Interviewer: The target is an Initiator Rep protein domain-containing protein, with this sequence: MLQSPSSKLYQPKILQLHIINNAVYINNVKVVSEHSRMRLKIFHILLDQFLQDFKNGLPPEKYKFFDINQLAELLGIDSTTQNLEQKVRRPLNKMQQTIRESLSNELGIECNDVIESIGWPGYTGRDYGYRLNPFILSLSVAKPECTPCLSI

The starting design is a 64-residue minibinder: NEEDEEFEQAARENARALFEMYRQYDVPVTEEVIRRYVEYFGRRYGVPEEIYERQFRIYKRILQ

The predicted pose of the binder on its target:
């Protein structure tokens, strides 16, 4: 007798992430356009760290989170003269939303934590750290998927 | 039964997807790697121990 959530709730699907022609794909769905320059820059910062942590053998729970000050520094955005909420957090949150909606609409997959965020109880006013989710992502070397096979 | 088959098939698909990343980057998959992943996954998503022990056995079976 199932007294807890179904076994499907205990097994989030592991998603295949790959980069093709500077666009980000998850399970053959384009989730970040090659024309979305700021979102791509942010995504690549997260991806580079994910790969570094993976190659360094870190356990998944230890993969690094970035706050928006750290992201701004890597993006070359001067936090003393620019609004990080508008320049960093808003594009990041929009990217999270776009990924969630793309997976839901195209694949019927309900997933809101491809880019996961955790709240820090208010140290310096920084609320959240961000990373690519190491529990649900499998990175593939860039290879073309057979999109014409899906056109039927 | 049918729910058990769906559970095992989902676990096999996840294991293969996960192991493909390890293979592509030439990182060995060991039994310890599988156990750490399954246990931390379980803690992250509130998976009962009997469920992630079953996942562990399925992942280990795929590991060859």
């Amino acid at each position: 007798m199932l007294q807890s959530p179904s076994s499907k709730l205990y097994q989030p699907k592991i998603l295949q992430l790959h980069i093709i022609n500077n666009a980000v794909y998850i399970n053959n769905v384009k989730v970040v356009s090659e024309h979305s320059r700021m979102r791509l820059k942010i995504f690549h910062i997260l991806l580079d760290q994910f790969l570094q942590d993976f190659k360094n053998g870190l356990p998944p729970e230890k993969y690094k989170f970035f706050d928006i000050n750290q992201l701004a520094e890597l993006l070359g955005i001067d936090s003393t003269t620019q609004n990080l909420e508008q320049k960093v957090r808003r594009p990041l949150n929009k990217m999270q939303q776009t990924i969630r909606e793309s997976l839901s609409n195209e694949l019927g997959i309900e997933c809101n934590d491809v880019i996961e965020s955790i709240g820090w109880p208010g140290y310096t006013g920084r609320d959240y750290g961000y990373r690519l989710n190491p529990f649900i992502l499998s990175l593939s070397v860039a290879k073309p998927e057979c999109t014409p096979c899906l056109s039927i | 039964n049918e729910e058990d088959e769906e559970f095992e098939q989902a676990a096999r698909e996840n294991a293969r997807a996960l192991f493909e990343m390890y293979r592509q980057y030439d990182v060995p998959v060991t039994e310890e790697v599988i156990r750490r992943y399954v246990e931390y996954f379980g803690r992250r998503y509130g998976v009962p121990e009997e469920i992630y022990e079953r996942q562990f056995r399925i992942y280990k079976r795929i590991l060859q």

Where do they meet?

Designer: All structures and binding outcomes here are computed predictions, not measurements. On the binder's first helix, Phe7 and Asn14 lie along the target stretch from Ser7 to Ile14, while Met21, Tyr22 and Tyr25 gather around target Phe54. On its second helix, Tyr37, Tyr40 and Phe41 meet target Phe135, and Arg44 forms salt bridges with target Asp113 and Glu116. The following loop rests against target Tyr10.

Interviewer: What happens with the binder mutations Y37L and Q55F?

Designer: Computed binding goes down, so the start remains the baseline. Binder Leu37 touches target Pro60 and Phe135 but lacks tyrosine's hydrogen bond to the Phe135 backbone. Position 55, in the third helix, trades target Gln11 for Tyr10 and Pro12. The first helix also loses its hydrogen bonds to target Gln11, which may contribute.

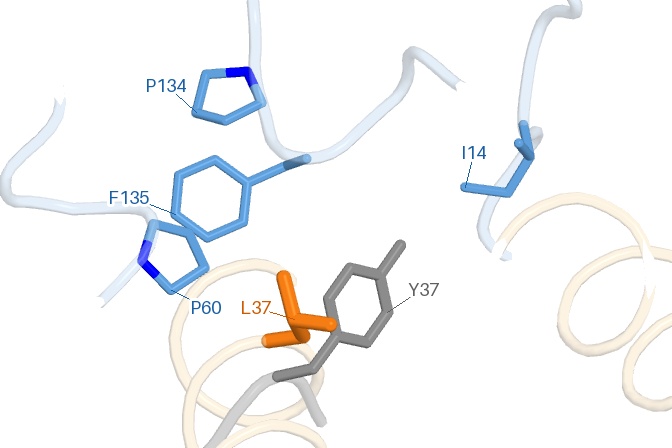
Y37L is shown with the old side chain gray, the new one orange, and target Ile14, Pro60, Pro134 and Phe135 blue. Here and below, any dashes link polar atoms that lie close in one sampled model; the discussion ignores those that don't recur across predictions.

Interviewer: And V33I with Y45W, both in the second helix?

Designer: This variant is predicted to bind better and becomes the baseline. The pose shifts, and binder Ile33 reaches target Pro59, where valine has no steady partner. Binder Trp45 gives up tyrosine's hydrogen bonds to target Asp113 and Asn133 and lies against Tyr10 and Pro12. Added nonpolar surface plausibly helps, though neither mutation can be credited alone.

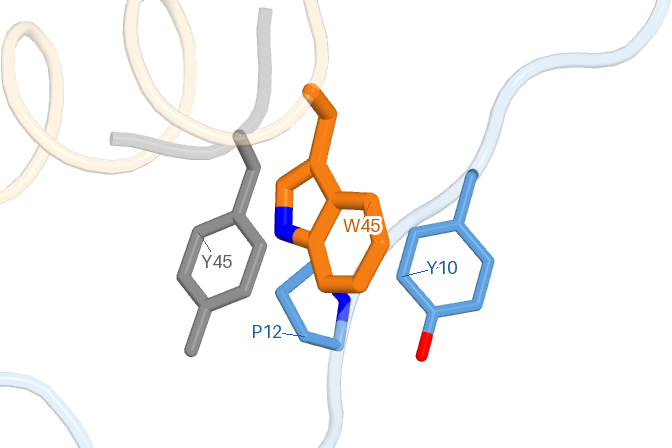
Y45W beside target Tyr10 and Pro12, with the old binder laid onto the new pose.

Interviewer: What about E13I and Y25Q?

Designer: Computed binding drops sharply, and the binder cannot be placed reliably. In the baseline, its Glu13 only grazes target Lys13, whereas its Tyr25 nestles among target Leu51, Phe54, Lys55, Leu139 and Val141. A polar glutamine probably suits that largely hydrophobic patch poorly.

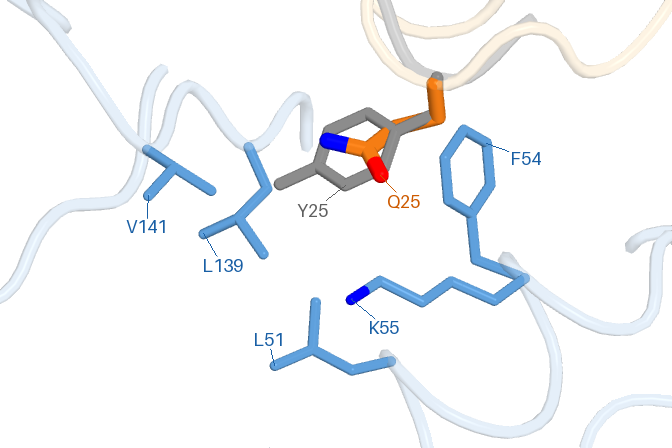
Y25Q among target Leu51, Phe54, Lys55, Leu139 and Val141.

Interviewer: How does Y25M with R44Y fare?

Designer: It is predicted to bind far worse, with no dependable pose. Methionine is hydrophobic but lacks the flat ring of binder Tyr25, and tyrosine at 44 cannot keep the salt bridge to target Asp113. Either loss could matter.

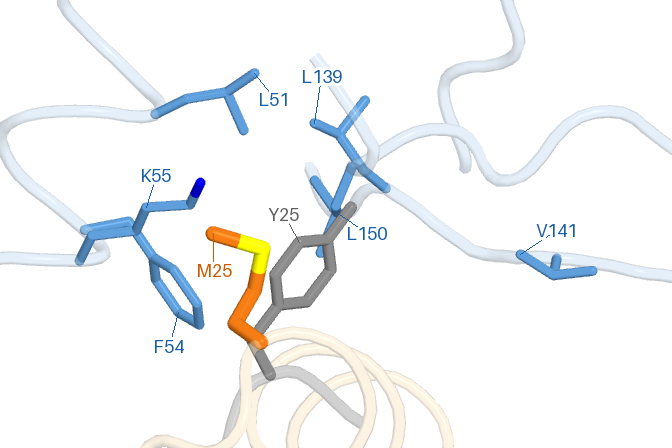
Y25M near target Leu51, Phe54, Lys55, Leu139 and Val141.

Interviewer: What do A10Y and N14Q do?

Designer: Computed binding holds about level, and the baseline stays. Binder Tyr10 keeps alanine's contact with target Gln11 and adds a hydrogen bond to the target's Pro12 backbone. Binder Gln14 touches target Pro12 and Ile14 but loses asparagine's hydrogen bonds to their backbones. Gain and loss may cancel.

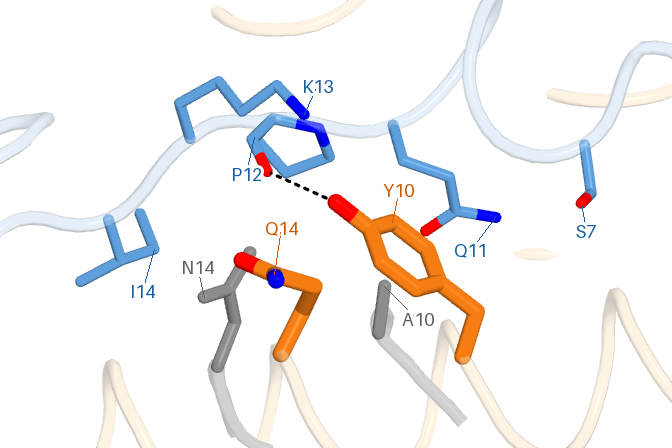
N14Q and A10Y along target Ser7, Gln11, Pro12, Lys13 and Ile14.

Interviewer: And Y37P with F41L?

Designer: They are predicted to diminish binding greatly, leaving the pose uncertain. In the baseline, binder Tyr37 leans on target Pro60 and Phe135, and binder Phe41 on target Pro12. Both rings disappear, and proline, which lacks a backbone amide hydrogen, may also disrupt the second helix.

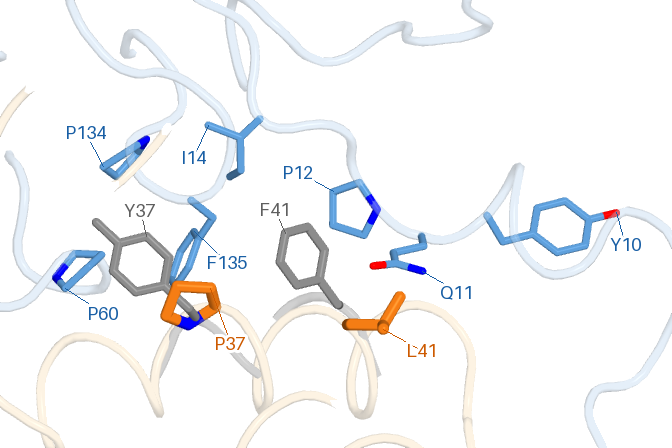
F41L and Y37P with target Pro12, Ile14, Pro60, Pro134 and Phe135.

Interviewer: What comes of Y25R and R36E?

Designer: Computed binding goes far down, and no trustworthy placement emerges. Arginine brings a charge to the hydrophobic patch that binder Tyr25 covers. Binder Arg36 has a salt bridge with target Glu61, so glutamate there could turn attraction into repulsion.

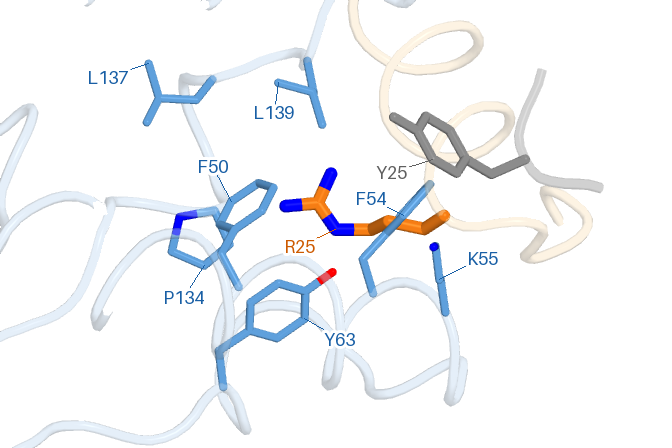
Y25R laid onto the earlier pose, near target Phe50, Phe54, Lys55 and Leu139.

Interviewer: How about Y22S with Y25F?

Designer: The variant is predicted to bind much worse. Binder Ser22 hardly reaches target Phe54, which tyrosine sits against. Binder Phe25 keeps most of tyrosine's neighbours but loses target Val141, and binder Trp45 loses target Tyr10. Uncovering target Phe54 is a plausible cause, though the missing hydroxyl at 25 may count too.

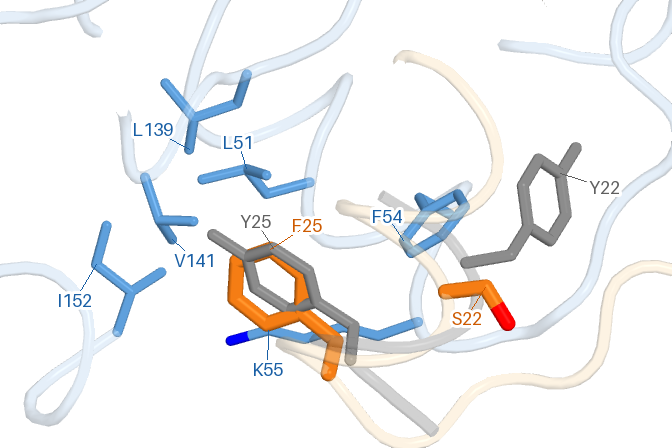
Y25F and Y22S around target Leu51, Phe54, Lys55, Leu139 and Val141.

Interviewer: What about F7D and Y22F?

Designer: Computed binding falls steeply, and the new contacts cannot be assigned. Aspartate puts a charge where binder Phe7 meets target Leu9. Position 22, beside target Phe54 in the baseline, loses only its hydroxyl.

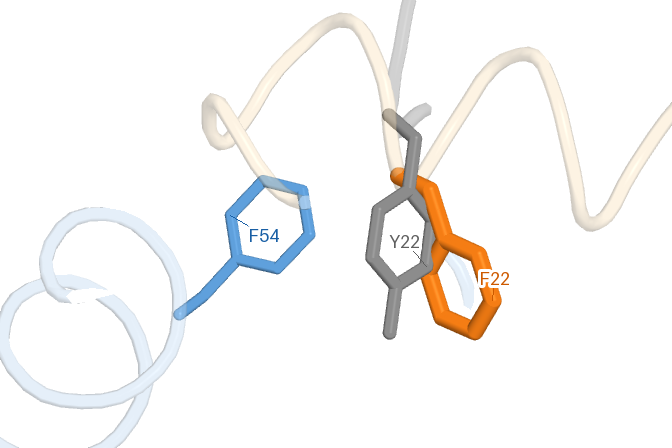
Y22F from the F7D variant, laid onto the earlier pose beside target Phe54.

Interviewer: And F7L with Y22F?

Designer: This too is predicted to bind far worse, with an unresolved pose. Leucine is nonpolar, so charge at 7 cannot explain both results. The binder may need the Phe7 ring, the Tyr22 hydroxyl or both, and the contacts do not say which.

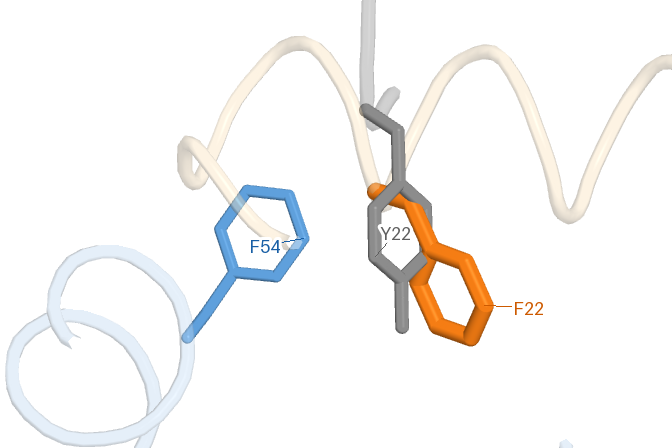
Y22F from the F7L variant, laid onto the earlier pose beside target Phe54.

Interviewer: What happens with Q24F and V47I?

Designer: They are predicted to boost binding, and both join V33I and Y45W in the baseline. Binder Phe24 meets target Val141 as glutamine does, but with a nonpolar face. In the binder's loop, Ile47 reaches target Tyr10, which valine in the previous baseline does not steadily touch. Elsewhere, binder Ala17 gains a hydrogen bond to target Gln16, and binder Tyr37 one to the target's Pro134 backbone. Either mutation could be responsible.

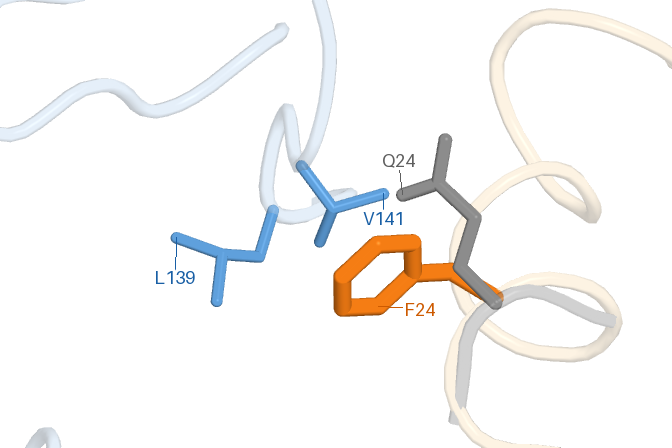
Q24F next to target Leu139 and Val141.

Interviewer: How do E6R and Y37F compare with that?

Designer: Computed binding is essentially unchanged, and neither is kept. Position 6 only brushes target Ser7 either way. Binder Phe37 loses the hydrogen bond to target Pro134 but stays against Pro60 and Phe135, suggesting the ring matters more than its hydroxyl.

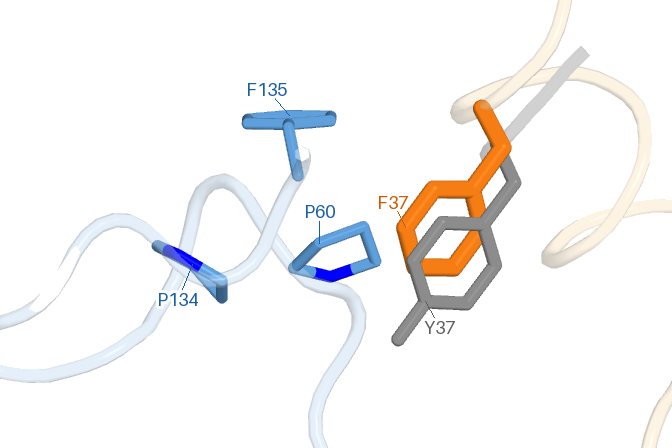
Y37F with target Pro60, Pro134 and Phe135.

Interviewer: And E6P with R16Y?

Designer: The variant is predicted to bind about equally, so the baseline stands. Position 6 loses its faint touch on target Ser7, and position 16 has no steady partner before or after. Both seem peripheral, although binder Tyr40 loses contact with target Ile136.

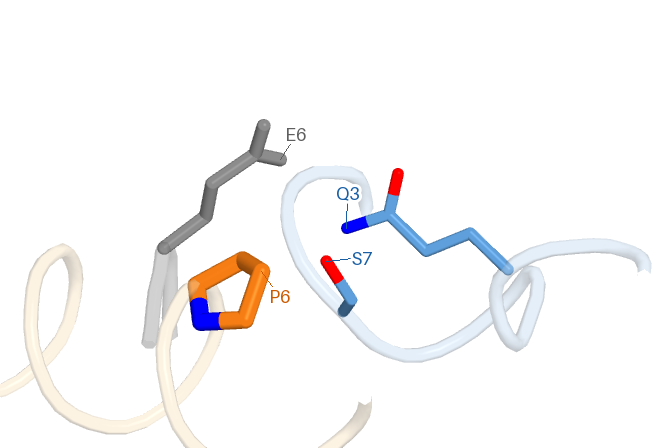
E6P near target Gln3 and Ser7.

Interviewer: What do L18Q and V27I do?

Designer: Computed binding goes down. Binder Gln18 retains leucine's contact with target Ile14 and its backbone hydrogen bond to Ser138, and loop position 27 still meets target Phe54. Those contacts do not explain the decline, though a polar amide may suit target Ile14 less well. Binder Ala17 also loses its bond to target Gln16.

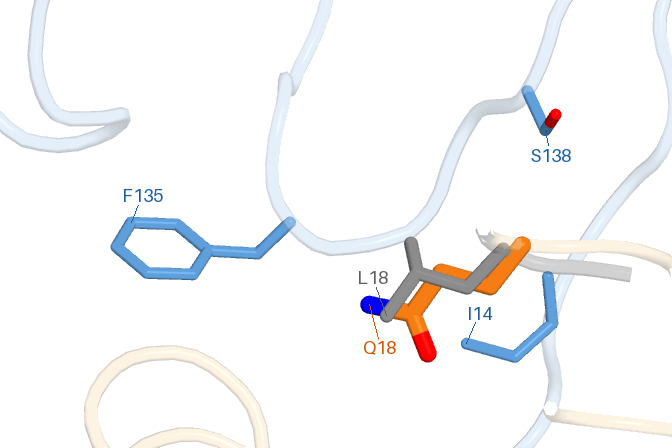
L18Q beside target Ile14, Phe135 and Ser138.

Interviewer: What about F24E and Q55E?

Designer: Computed binding stays about the same, and neither is carried forward. In a shifted pose, binder Glu24 only skims target Val141, while position 55 exchanges a hydrogen bond to the target's Tyr10 backbone for a salt bridge with its Lys13. Either that bridge compensates, or the ring at 24 contributes little.

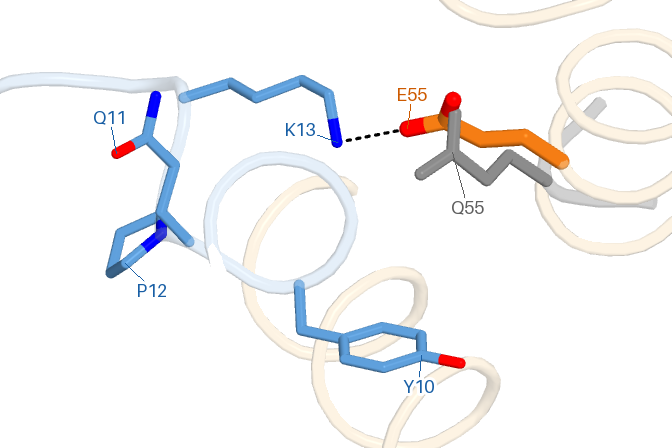
Q55E with target Tyr10, Gln11, Pro12 and Lys13.

Interviewer: How does L18Y with F24I fare?

Designer: It is predicted to bind worse. Binder Tyr18 still touches target Ile14, but swaps the backbone bond with target Ser138 for a hydrogen bond to the Phe135 backbone. Binder Ile24 makes only glancing contact with target Ser140 and Val141. A bulky ring at 18 may fit less well than leucine.

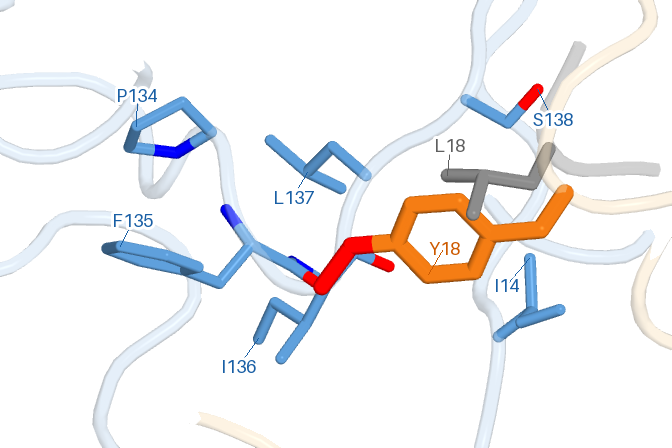
L18Y near target Ile14 and the stretch from Pro134 to Ser138.

Interviewer: And E3L with R44N?

Designer: The pair is predicted to diminish binding. Position 3 loses only marginal contact with target Ser6 and Ser7. The short, neutral asparagine at 44 gives up the salt bridge to target Asp113 and finds no steady partner, which seems the likelier cause.

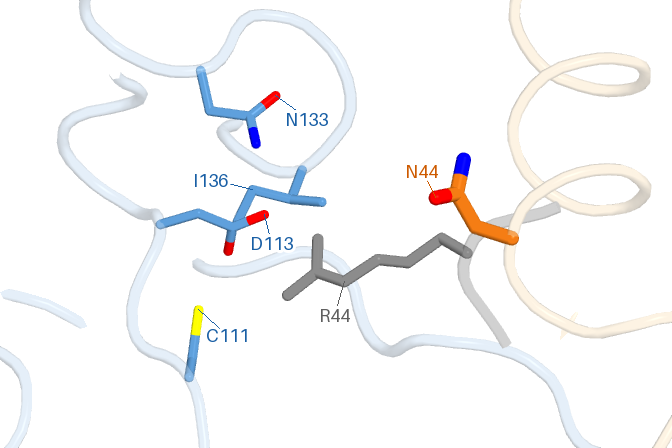
R44N with target Cys111, Asp113, Asn133 and Ile136.

Interviewer: What comes of L18F and W45Y?

Designer: Computed binding goes down, and the pose shifts. Binder Phe18 scarcely meets target Ile14 and loses the backbone bond to Ser138. Binder Tyr45 regains hydrogen bonds to target Asp113 and Asn133 but lacks tryptophan's contacts with Pro12 and Lys13. That fits a preference for leucine at 18 and tryptophan at 45, without separating them.

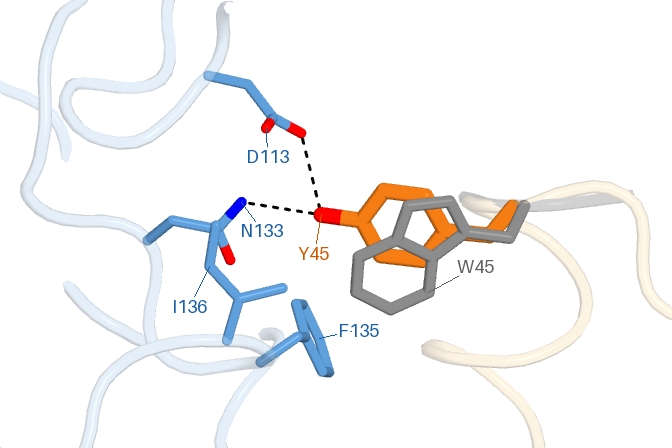
W45Y near target Asp113, Asn133, Phe135 and Ile136, with the old binder laid onto the new pose.

Interviewer: Which design is best overall?

Designer: The one carrying Q24F, V33I, Y45W and V47I, which has a confidently modelled interface and is predicted to bind far better than the start: NEEDEEFEQAARENARALFEMYRFYDVPVTEEIIRRYVEYFGRRWGIPEEIYERQFRIYKRILQ

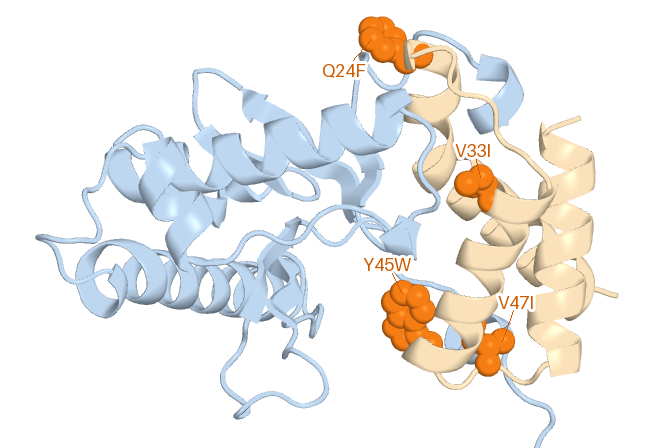
The final complex, with the target pale blue, the binder pale orange, and Q24F, V33I, Y45W and V47I as orange spheres.

Interviewer: So what does this target want from a binder?

Designer: The predictions favor broad nonpolar coverage, although paired mutations make each position's role an inference. Binder Met21, Tyr22 and Tyr25 surround target Phe54, and every variant replacing either tyrosine is predicted to bind far worse. Leucine is favored at binder position 18 against target Ile14, and an aromatic ring at 37 against target Pro60 and Phe135. Binder Phe41 and Trp45 cover target Pro12, and binder Ile47 meets target Tyr10. Phenylalanine at 7 and isoleucine at 33 look worth keeping, as do binder Arg36 and Arg44, opposite target Glu61 and Asp113.

Binder positions 6 and 16 appear tolerant. The predictions argue against polar or aromatic replacements at 18, proline within the second helix, removing either arginine's positive charge, and putting small or charged side chains against target Phe54.